# Changing a nanobody's loops against a DUF503 protein

The starting design was a 113-residue nanobody, modelled against a DUF503 domain-containing protein from Chloroflexota. All structures and effects of sequence changes here were computed, not measured.

Target sequence: MPIGSALVELEIPASNSLKDKRRVVKSVIARLRHRYNLAVAEVDSLDEWHRATIMLVTVANSSGYAHGLLEKAVDDLASWRLDCVIAAYEIEIW

Starting nanobody: QVQLVESGGGLVQPGRSLRLSCAASGYSFRIAYMAWYRQAPGKQRELVASIELGDITNYADSVKGRFTISRDNGKNTVYLQMNSLKPEDTAVYYCNVVLNRYWGQGTQVTVSS

Co-folded model of the target and the binder:
Amino acid sequence: MPIGSALVELEIPASNSLKDKRRVVKSVIARLRHRYNLAVAEVDSLDEWHRATIMLVTVANSSGYAHGLLEKAVDDLASWRLDCVIAAYEIEIW
Amino acid sequence: QVQLVESGGGLVQPGRSLRLSCAASGYSFRIAYMAWYRQAPGKQRELVASIELGDITNYADSVKGRFTISRDNGKNTVYLQMNSLKPEDTAVYYCNVVLNRYWGQGTQVTVSS
């Protein structure tokens, strides 16, 4: 029973406060949850003004589907232009 | 951890070209953001060009139309093609990946008669 995760490092260069960062991160998380059947949370860098680490998780009955869903989600996030930059990411299937 | 190896700097005459390369190696993640910065003596480090996921590029106004950033994802390498070089482009050029996270050692570019 494959579980897929994507760990995504975001930079928010225009942020001037923790509140600004969290507003952008909340927007990212909300859009991902709305568009996809994903569990999404900020999991690291919680007190940083310009950086957030989010994790996306899905469960599927095939590894290819789980991986493809996560790749699509990362690509869509990049295309949405939500005042953040994807700096790096890693997808794992369990 | 990420290692960055820069090459291509040197001394050239005004109007000439140089091509900078930066090869990144690392484990377990995909680098989505790559960039070139430069720092002239007595000045602050400034962004020259960046390339994001989906090959979205940005350039400093001072280099638009003269410099081109590109990447080869198969080699984890970012390039800076620098055409029509001016003395004002003289600086140490730094490779940056994962937006402000990992930096190369820098390569000197000198544009002078």
């Amino acid at each position: 029973m494959p579980i897929g995760s994507a760990l995504v490092e975001l930079e928010i260069p225009a942020s001037n406060s923790l509140k600004d960062k969290r507003r952008v991160v909340k927007s990212v998380i909300a859009r991902l949850r709305h568009r996809y059947n994903l569990a999404v949370a900020e999991v690291d860098s919680l007190d940083e003004w310009h950086r957030a680490t989010i994790m996306l998780v899905t469960v599927a009955n095939s590894s290819g589907y789980a991986h493809g869903l996560l790749e699509k989600a990362v690509d869509d996030l990049a295309s949405w232009r939500l005042d953040c930059v994807i700096a790096a990411y890693e997808i794992e299937i369990w | 951890q990420v290692q960055l190896v820069e090459s291509g700097g040197g001394l050239v005459q005004p109007g000439r070209s140089l091509r900078l390369s930066c090869a990144a190696s690392g484990y377990s993640f995909r680098i989505a953001y790559m960039a070139w910065y430069r720092q002239a003596p007595g000045k602050q480090r400034e962004l020259v060009a960046s390339i994001e996921l989906g090959d979205i590029t940005n350039y400093a106004d001072s280099v638009k139309g003269r410099f081109t950033i590109s990447r080869d994802n198969g080699k984890n390498t970012v390039y800076l093609q620098m055409n029509s070089l001016k003395p004002e482009d003289t600086a140490v050029y730094y490779c940056n990946v994962v937006l402000n996270r990992y930096w190369g050692q820098g390569t000197q570019v000198t544009v002078s008669s």

Residues are numbered sequentially along each chain, not by an antibody scheme. The binder's CDR1 loop lay along a target strand, with Arg30 making a backbone hydrogen bond to the target's Tyr89, and Ala32 and Tyr33 doing the same with its Ala87. Arg30 also formed a salt bridge with Glu71 on a target helix.

From CDR2, Leu53 rested against the target's Ala78 and Tyr89. From CDR3, Val98 and Leu99 covered the target's Ala87, Ala88, Glu11 and Val85, while Arg101 sat near its Arg51. Each design was built on the current lead, initially this starting sequence.

## Tyrosine 33 to serine

With tyrosine 33 changed to serine, predicted association with the target was disfavored relative to the starting design. This CDR1 tyrosine had packed on the target's Val85 and Ala87. Serine can make the same backbone hydrogen bond, but the complex could not be modelled reliably, which suggested that the ring helped seat the loop. Tyr33 stayed.

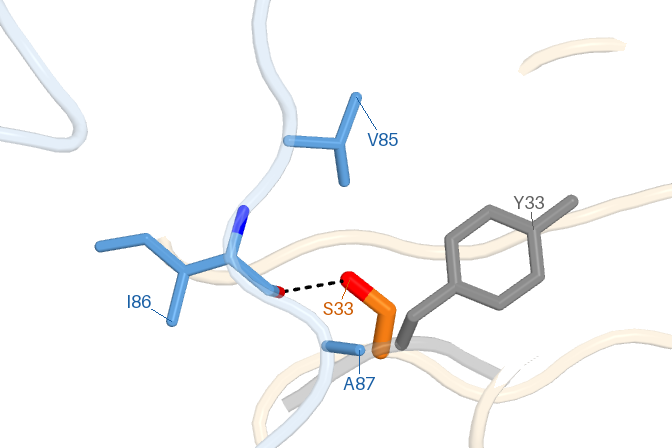
Tyrosine 33 to serine, with the old side chain in gray, the new one in orange and the target's Val85, Ile86 and Ala87 in blue. In every panel, a dashed line is a polar contact in that particular model; the text counts only contacts that most of the models share.

## Serine 28 to arginine and leucine 53 to tyrosine

The next design changed serine 28 to arginine and leucine 53 to tyrosine, and modelled binding rose. Position 28 only grazed the target's Glu90, before and after. Tyr53 kept leucine's contacts with the target's Ala78 and Tyr89, added Val74, Asp75 and Ile86, and hydrogen-bonded to Asp75.

Elsewhere, the binder's Tyr27 gained a hydrogen bond to the target's Glu9, while Arg30 lost its salt bridge. Tyr53, bridging helix and strand, looked the likelier contributor, but neither change was tested alone. Both entered the new lead.

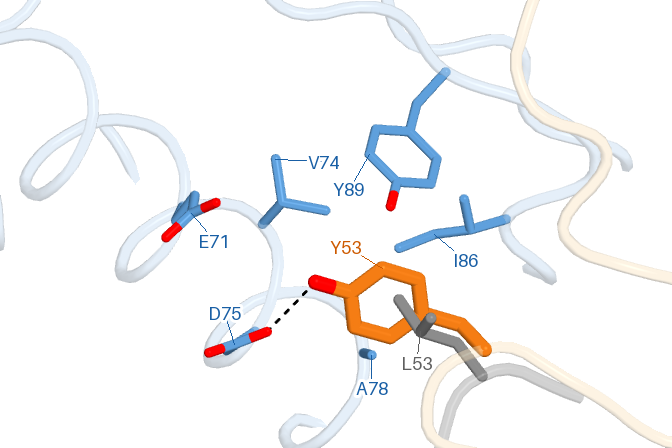
Leucine 53 to tyrosine, with the target's Glu71, Val74, Asp75, Ala78, Ile86 and Tyr89.

## Glycine 54 to leucine

Changing glycine 54 to leucine left the binder about as potent as the current lead, by prediction. This CDR2 glycine had no consistent target contact, whereas leucine leaned on the target's Asp75. A hydrocarbon side chain probably gains little against a charged carboxylate. Gly54 was retained.

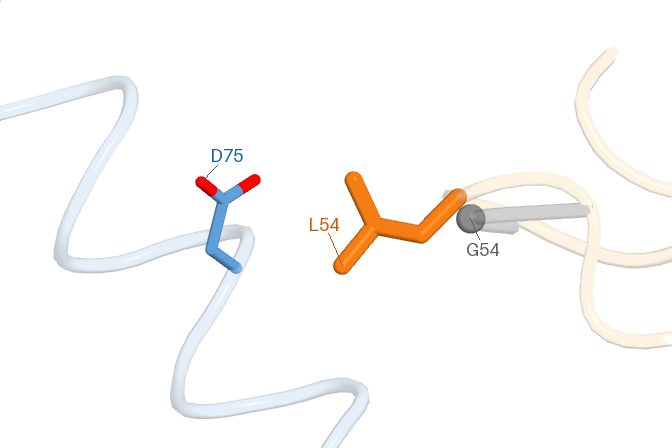
Glycine 54 to leucine, beside the target's Asp75.

## Arginine 101 to threonine

Predictions placed arginine 101 to threonine below the current lead. In that lead, the CDR3 arginine formed a salt bridge with the target's Glu9 and packed against its Arg51, despite their like charges. Threonine only brushed the target's Glu11 and Arg51. Losing the bridge apparently outweighed any relief from repulsion, and Arg101 stayed.

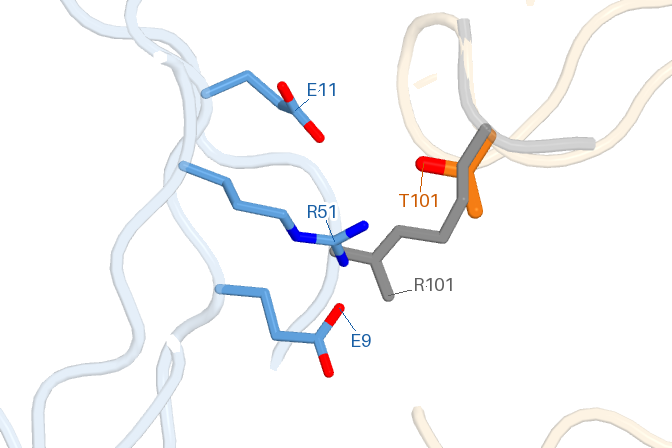
Arginine 101 to threonine, with the target's Glu9, Glu11 and Arg51.

## Isoleucine 31 to serine

For isoleucine 31 to serine, expected binding was far weaker than the current lead's. Isoleucine had scarcely reached the target's Ala87 and Ala88, yet the serine design had no dependable placement on the target. Such faint contacts did not explain the result, though Ile31 may have supported the shape of CDR1. It was kept.

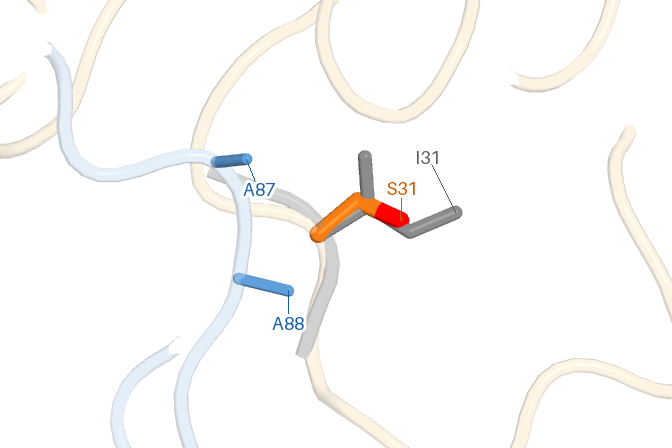
Isoleucine 31 to serine, near the target's Ala87 and Ala88.

## Phenylalanine 29 to arginine

Phenylalanine 29 to arginine gave much tighter computed binding. The CDR1 phenylalanine had lain across the target's Leu7, Glu9, Ala88, Tyr89 and Glu90. Arginine packed on just Leu7 and Glu9, but formed a salt bridge with the latter. Its long stem and charged tip seemed to suit a surface mixing hydrophobic and acidic groups better than a broad neutral ring did. This became the current lead.

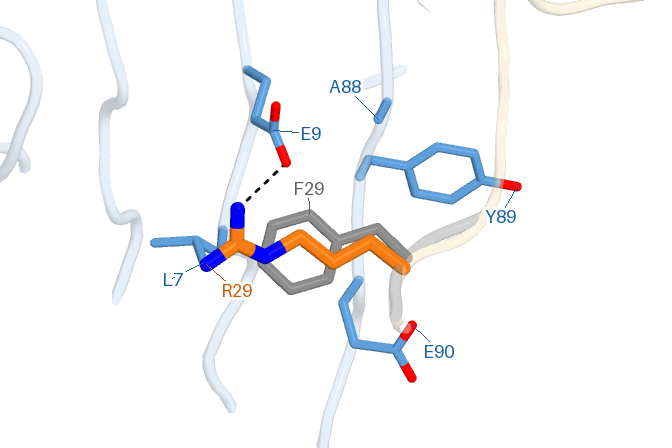
Phenylalanine 29 to arginine, with the target's Leu7, Glu9, Ala88, Tyr89 and Glu90.

## Tyrosine 27 to glutamate

For the binder carrying tyrosine 27 to glutamate, predicted association was strongly disfavored. The CDR1 tyrosine had hydrogen-bonded to the target's Glu9 and packed on its Ala88, while glutamate held no lasting contact. The binder's Arg29 also shifted its packing from the target's Leu7 and Glu9 to Ala88 and Tyr89. Losing the tyrosine probably unsettled the loop, and a negative charge near Glu9 may have compounded that. Tyr27 remained.

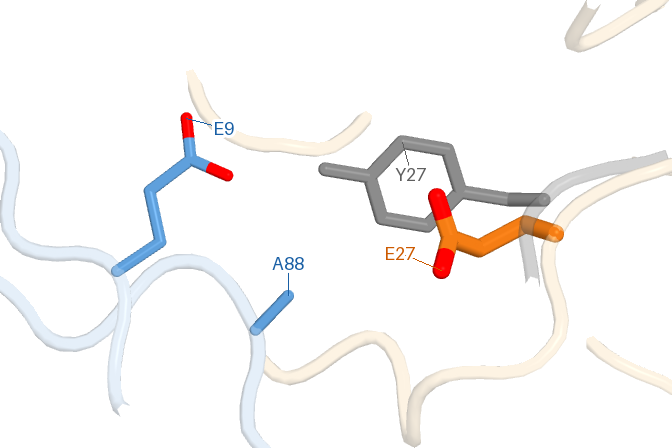
Tyrosine 27 to glutamate, with the target's Glu9 and Ala88.

## Leucine 99 to phenylalanine

When leucine 99 was changed to phenylalanine, modelled binding rose. The ring kept this CDR3 position's contacts with the target's Glu11 and Val85 and extended to Pro13, in a target loop. Aromatic rings often pack well against proline, so the extra reach was a plausible cause. The binder's Arg30 also gained a backbone hydrogen bond to the target's Glu90. Phe99 joined the lead.

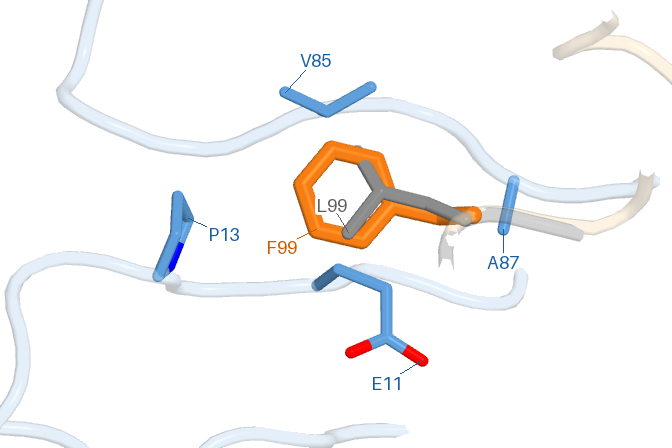
Leucine 99 to phenylalanine, with the target's Glu11, Pro13, Val85 and Ala87.

## Alanine 32 to leucine and phenylalanine 99 to tyrosine

Together, alanine 32 to leucine and phenylalanine 99 to tyrosine made the binder far less potent in the prediction. Both positions kept their partners, with Leu32 still on the target's Ile86, Ala87 and Tyr89, and Tyr99 on its Glu11, Pro13 and Val85.

The losses lay elsewhere, including the binder's Tyr27 bond to the target's Glu9 and its Tyr53 packing on Val74. A bulkier residue 32 may have nudged the loops out of place, but the added hydroxyl at 99 could also have contributed. Neither change was kept.

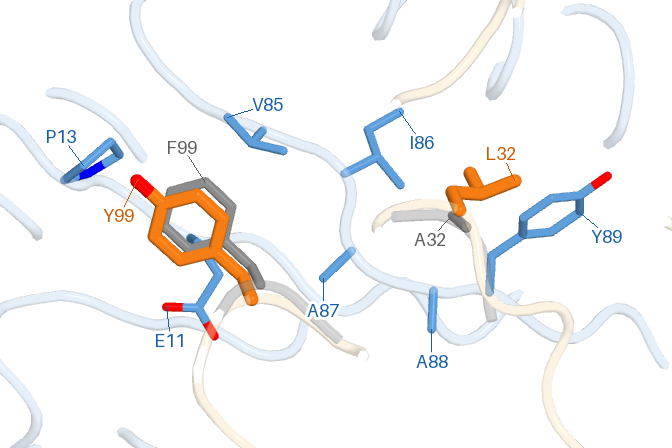
Alanine 32 to leucine and phenylalanine 99 to tyrosine, with the target's Glu11, Pro13 and Val85 through Tyr89.

## Alanine 32 to lysine and valine 98 to aspartate

The design combining alanine 32 to lysine with valine 98 to aspartate was predicted to fall far below the current lead. Ala32 had packed on the target's Ile86 and Tyr89, and Val98 on its Ala87. No trustworthy bound arrangement emerged for the replacements. Burying charge against this largely nonpolar strand was a likely problem, though either change could have been responsible. Both were dropped.

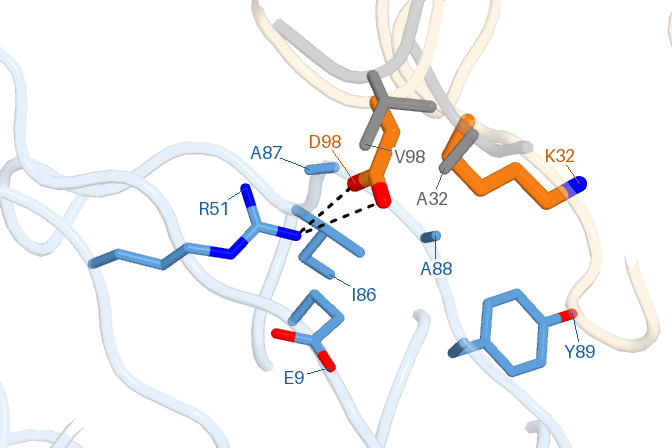
Alanine 32 to lysine and valine 98 to aspartate, with the target's Glu9, Arg51 and Ile86 through Tyr89.

## Tyrosine 27 to asparagine and isoleucine 31 to leucine

With tyrosine 27 changed to asparagine and isoleucine 31 to leucine, expected binding was much weaker. Asn27 lost tyrosine's hold on the target's Glu9 and Ala88, while Leu31 skimmed its Ala87 and Ala88 as isoleucine had. Since asparagine is neutral, this echo of the glutamate design hinted that the missing tyrosine mattered beyond charge. An effect of Leu31 could not be excluded. The lead was unchanged.

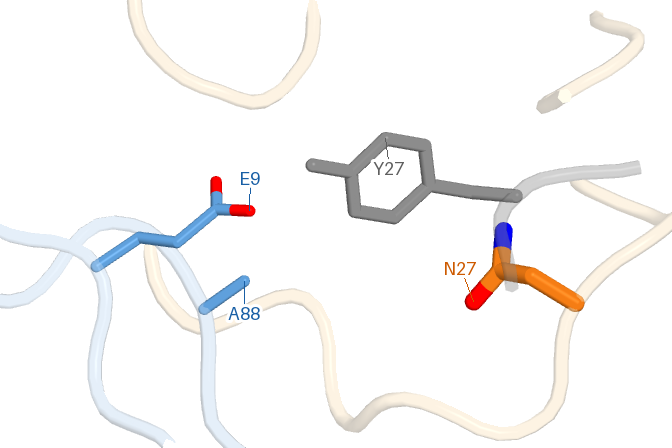
Tyrosine 27 to asparagine, with the target's Glu9 and Ala88.

## Tyrosine 53 to tryptophan and arginine 101 to isoleucine

Computed binding was far weaker for tyrosine 53 to tryptophan with arginine 101 to isoleucine. Trp53 kept most of tyrosine's contacts, including the hydrogen bond to the target's Asp75, but lost Ile86. Ile101 gave up the salt bridges that arginine by then made with the target's Glu9 and Glu11. That fitted the earlier threonine result, although the larger ring may have added to the cost. Neither was adopted.

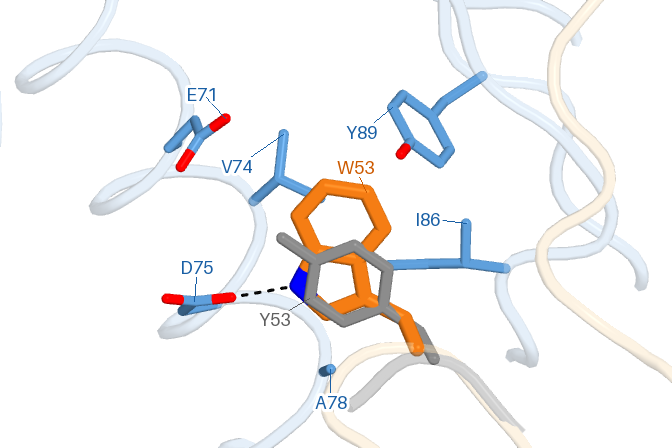
Tyrosine 53 to tryptophan, with the target's Glu71, Val74, Asp75, Ala78, Ile86 and Tyr89.

## Valine 98 to alanine and phenylalanine 99 to tyrosine

Pairing valine 98 to alanine with phenylalanine 99 to tyrosine disfavored the predicted association. Where valine had packed on the target's Ala87, alanine made only glancing contact with it and Glu11. Tyr99 again kept phenylalanine's partners. Thinner packing at 98 could account for the decline, but tyrosine 99 was never tested alone. The lead stood.

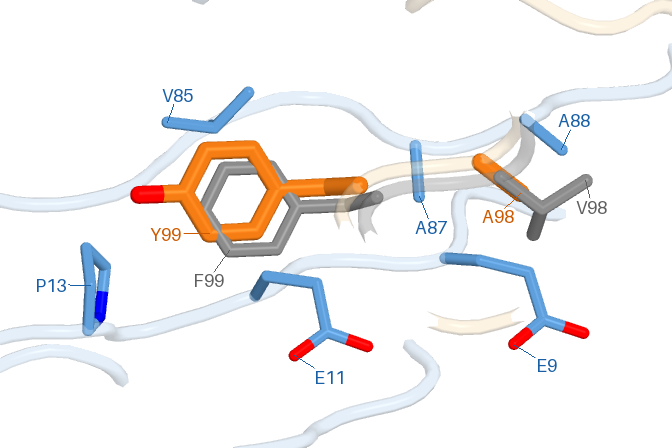
Valine 98 to alanine and phenylalanine 99 to tyrosine, with the target's Glu9, Glu11, Pro13, Val85, Ala87 and Ala88.

## Tyrosine 53 to leucine and arginine 101 to glutamate

Another design returned tyrosine 53 to leucine and changed arginine 101 to glutamate, and modelled binding dropped. Leu53 lost contact with the target's Asp75 and Ile86. Glu101 formed a salt bridge with the target's Arg51, but surrendered those with Glu9 and Glu11 and brought a like charge close to Glu9.

New salt bridges from the binder's Arg29 and Arg30 to the target's Glu90 and Glu71, respectively, evidently did not compensate. Both changes were discarded, their separate costs unknown.

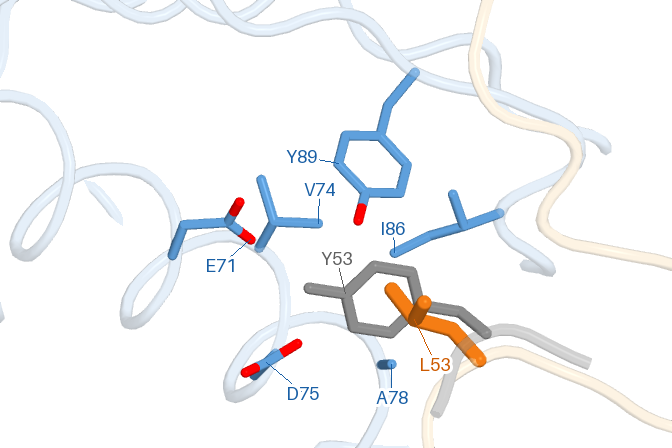
Tyrosine 53 to leucine, with the target's Glu71, Val74, Asp75, Ala78, Ile86 and Tyr89.

## Isoleucine 31 to tyrosine and tyrosine 53 to arginine

Isoleucine 31 to tyrosine plus tyrosine 53 to arginine rendered the binder much less potent, as modelled. Tyr31, like isoleucine, hardly met the target. Arg53 left the target's Ile86 but formed salt bridges with its Glu71 and Asp75, plus hydrogen bonds to Tyr89 and the Glu71 backbone. These attractive contacts did not explain the decline. Tyr31 may have distorted CDR1, or arginine may have been costly to bury. Neither was carried forward.

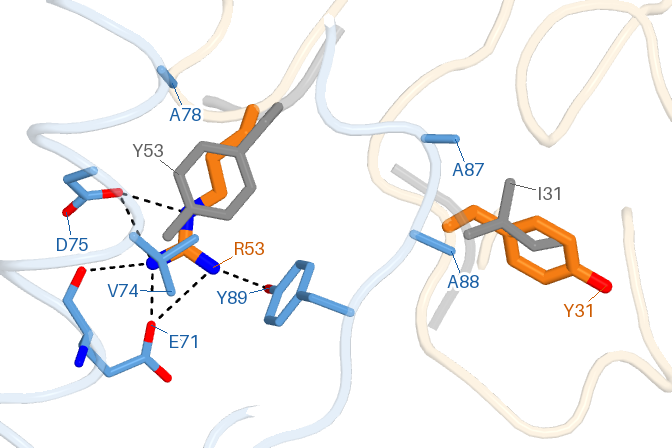
Isoleucine 31 to tyrosine and tyrosine 53 to arginine, with the target's Glu71, Val74, Asp75, Ala78 and Ala87 through Tyr89.

## Phenylalanine 99 to asparagine

Predictions put phenylalanine 99 to asparagine far below the current lead. Asparagine kept the contact with the target's Glu11 but lost Pro13 and Val85. Nearby, the binder's Val98 came off the target's Ala87, and Arg101 lost its bridge to Glu11. A large hydrophobic residue at 99 therefore seemed to steady its CDR3 neighbors too. Phe99 stayed.

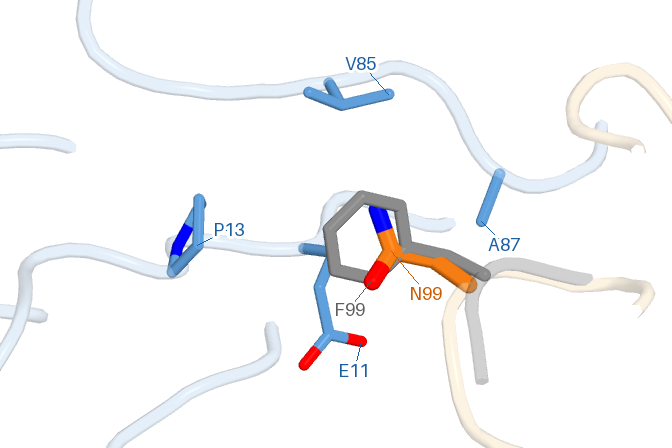
Phenylalanine 99 to asparagine, with the target's Glu11, Pro13, Val85 and Ala87.

## The final design and the target's preferences

The best design carried serine 28 to arginine, phenylalanine 29 to arginine, leucine 53 to tyrosine and leucine 99 to phenylalanine. It had a confidently modelled interface and was predicted to bind far better than the start.

Final nanobody: QVQLVESGGGLVQPGRSLRLSCAASGYRRRIAYMAWYRQAPGKQRELVASIEYGDITNYADSVKGRFTISRDNGKNTVYLQMNSLKPEDTAVYYCNVVFNRYWGQGTQVTVSS

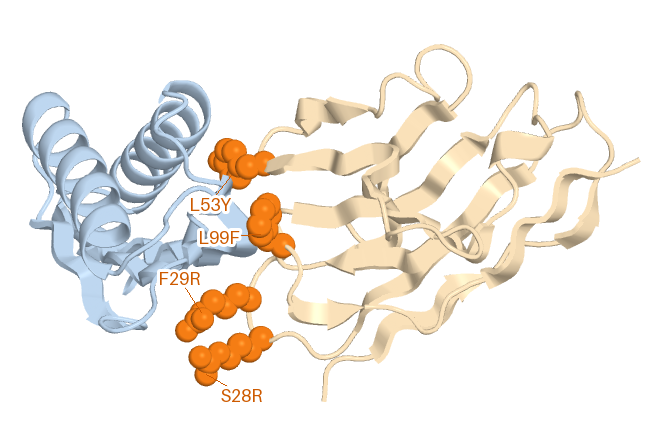
The whole final complex, with the target in pale blue, the binder in pale orange and the side chains that differ from the start as orange spheres.

The predictions favored a CDR1 whose backbone paired with the target's Ala87 and Tyr89, supported by Tyr33 and Ile31. Around the target's acidic Glu9 and Glu11, they favored long, positive side chains at binder positions 29 and 101, with Tyr27 supplying a hydrogen bond. On either flank they favored aromatics, with Phe99 over the target's Pro13 and Val85, and Tyr53 between its helix and strand. The evidence for Tyr53, and for compact nonpolar residues at 32 and 98, came only from paired changes.

The predictions argued against serine at binder positions 31 or 33, asparagine at 99, giving up Tyr27 or Arg101 and, less certainly, placing charge against the target's nonpolar strand. Extra contacts alone did not ensure better predicted binding, which seemed to depend on matching each patch's chemistry while keeping the loops seated.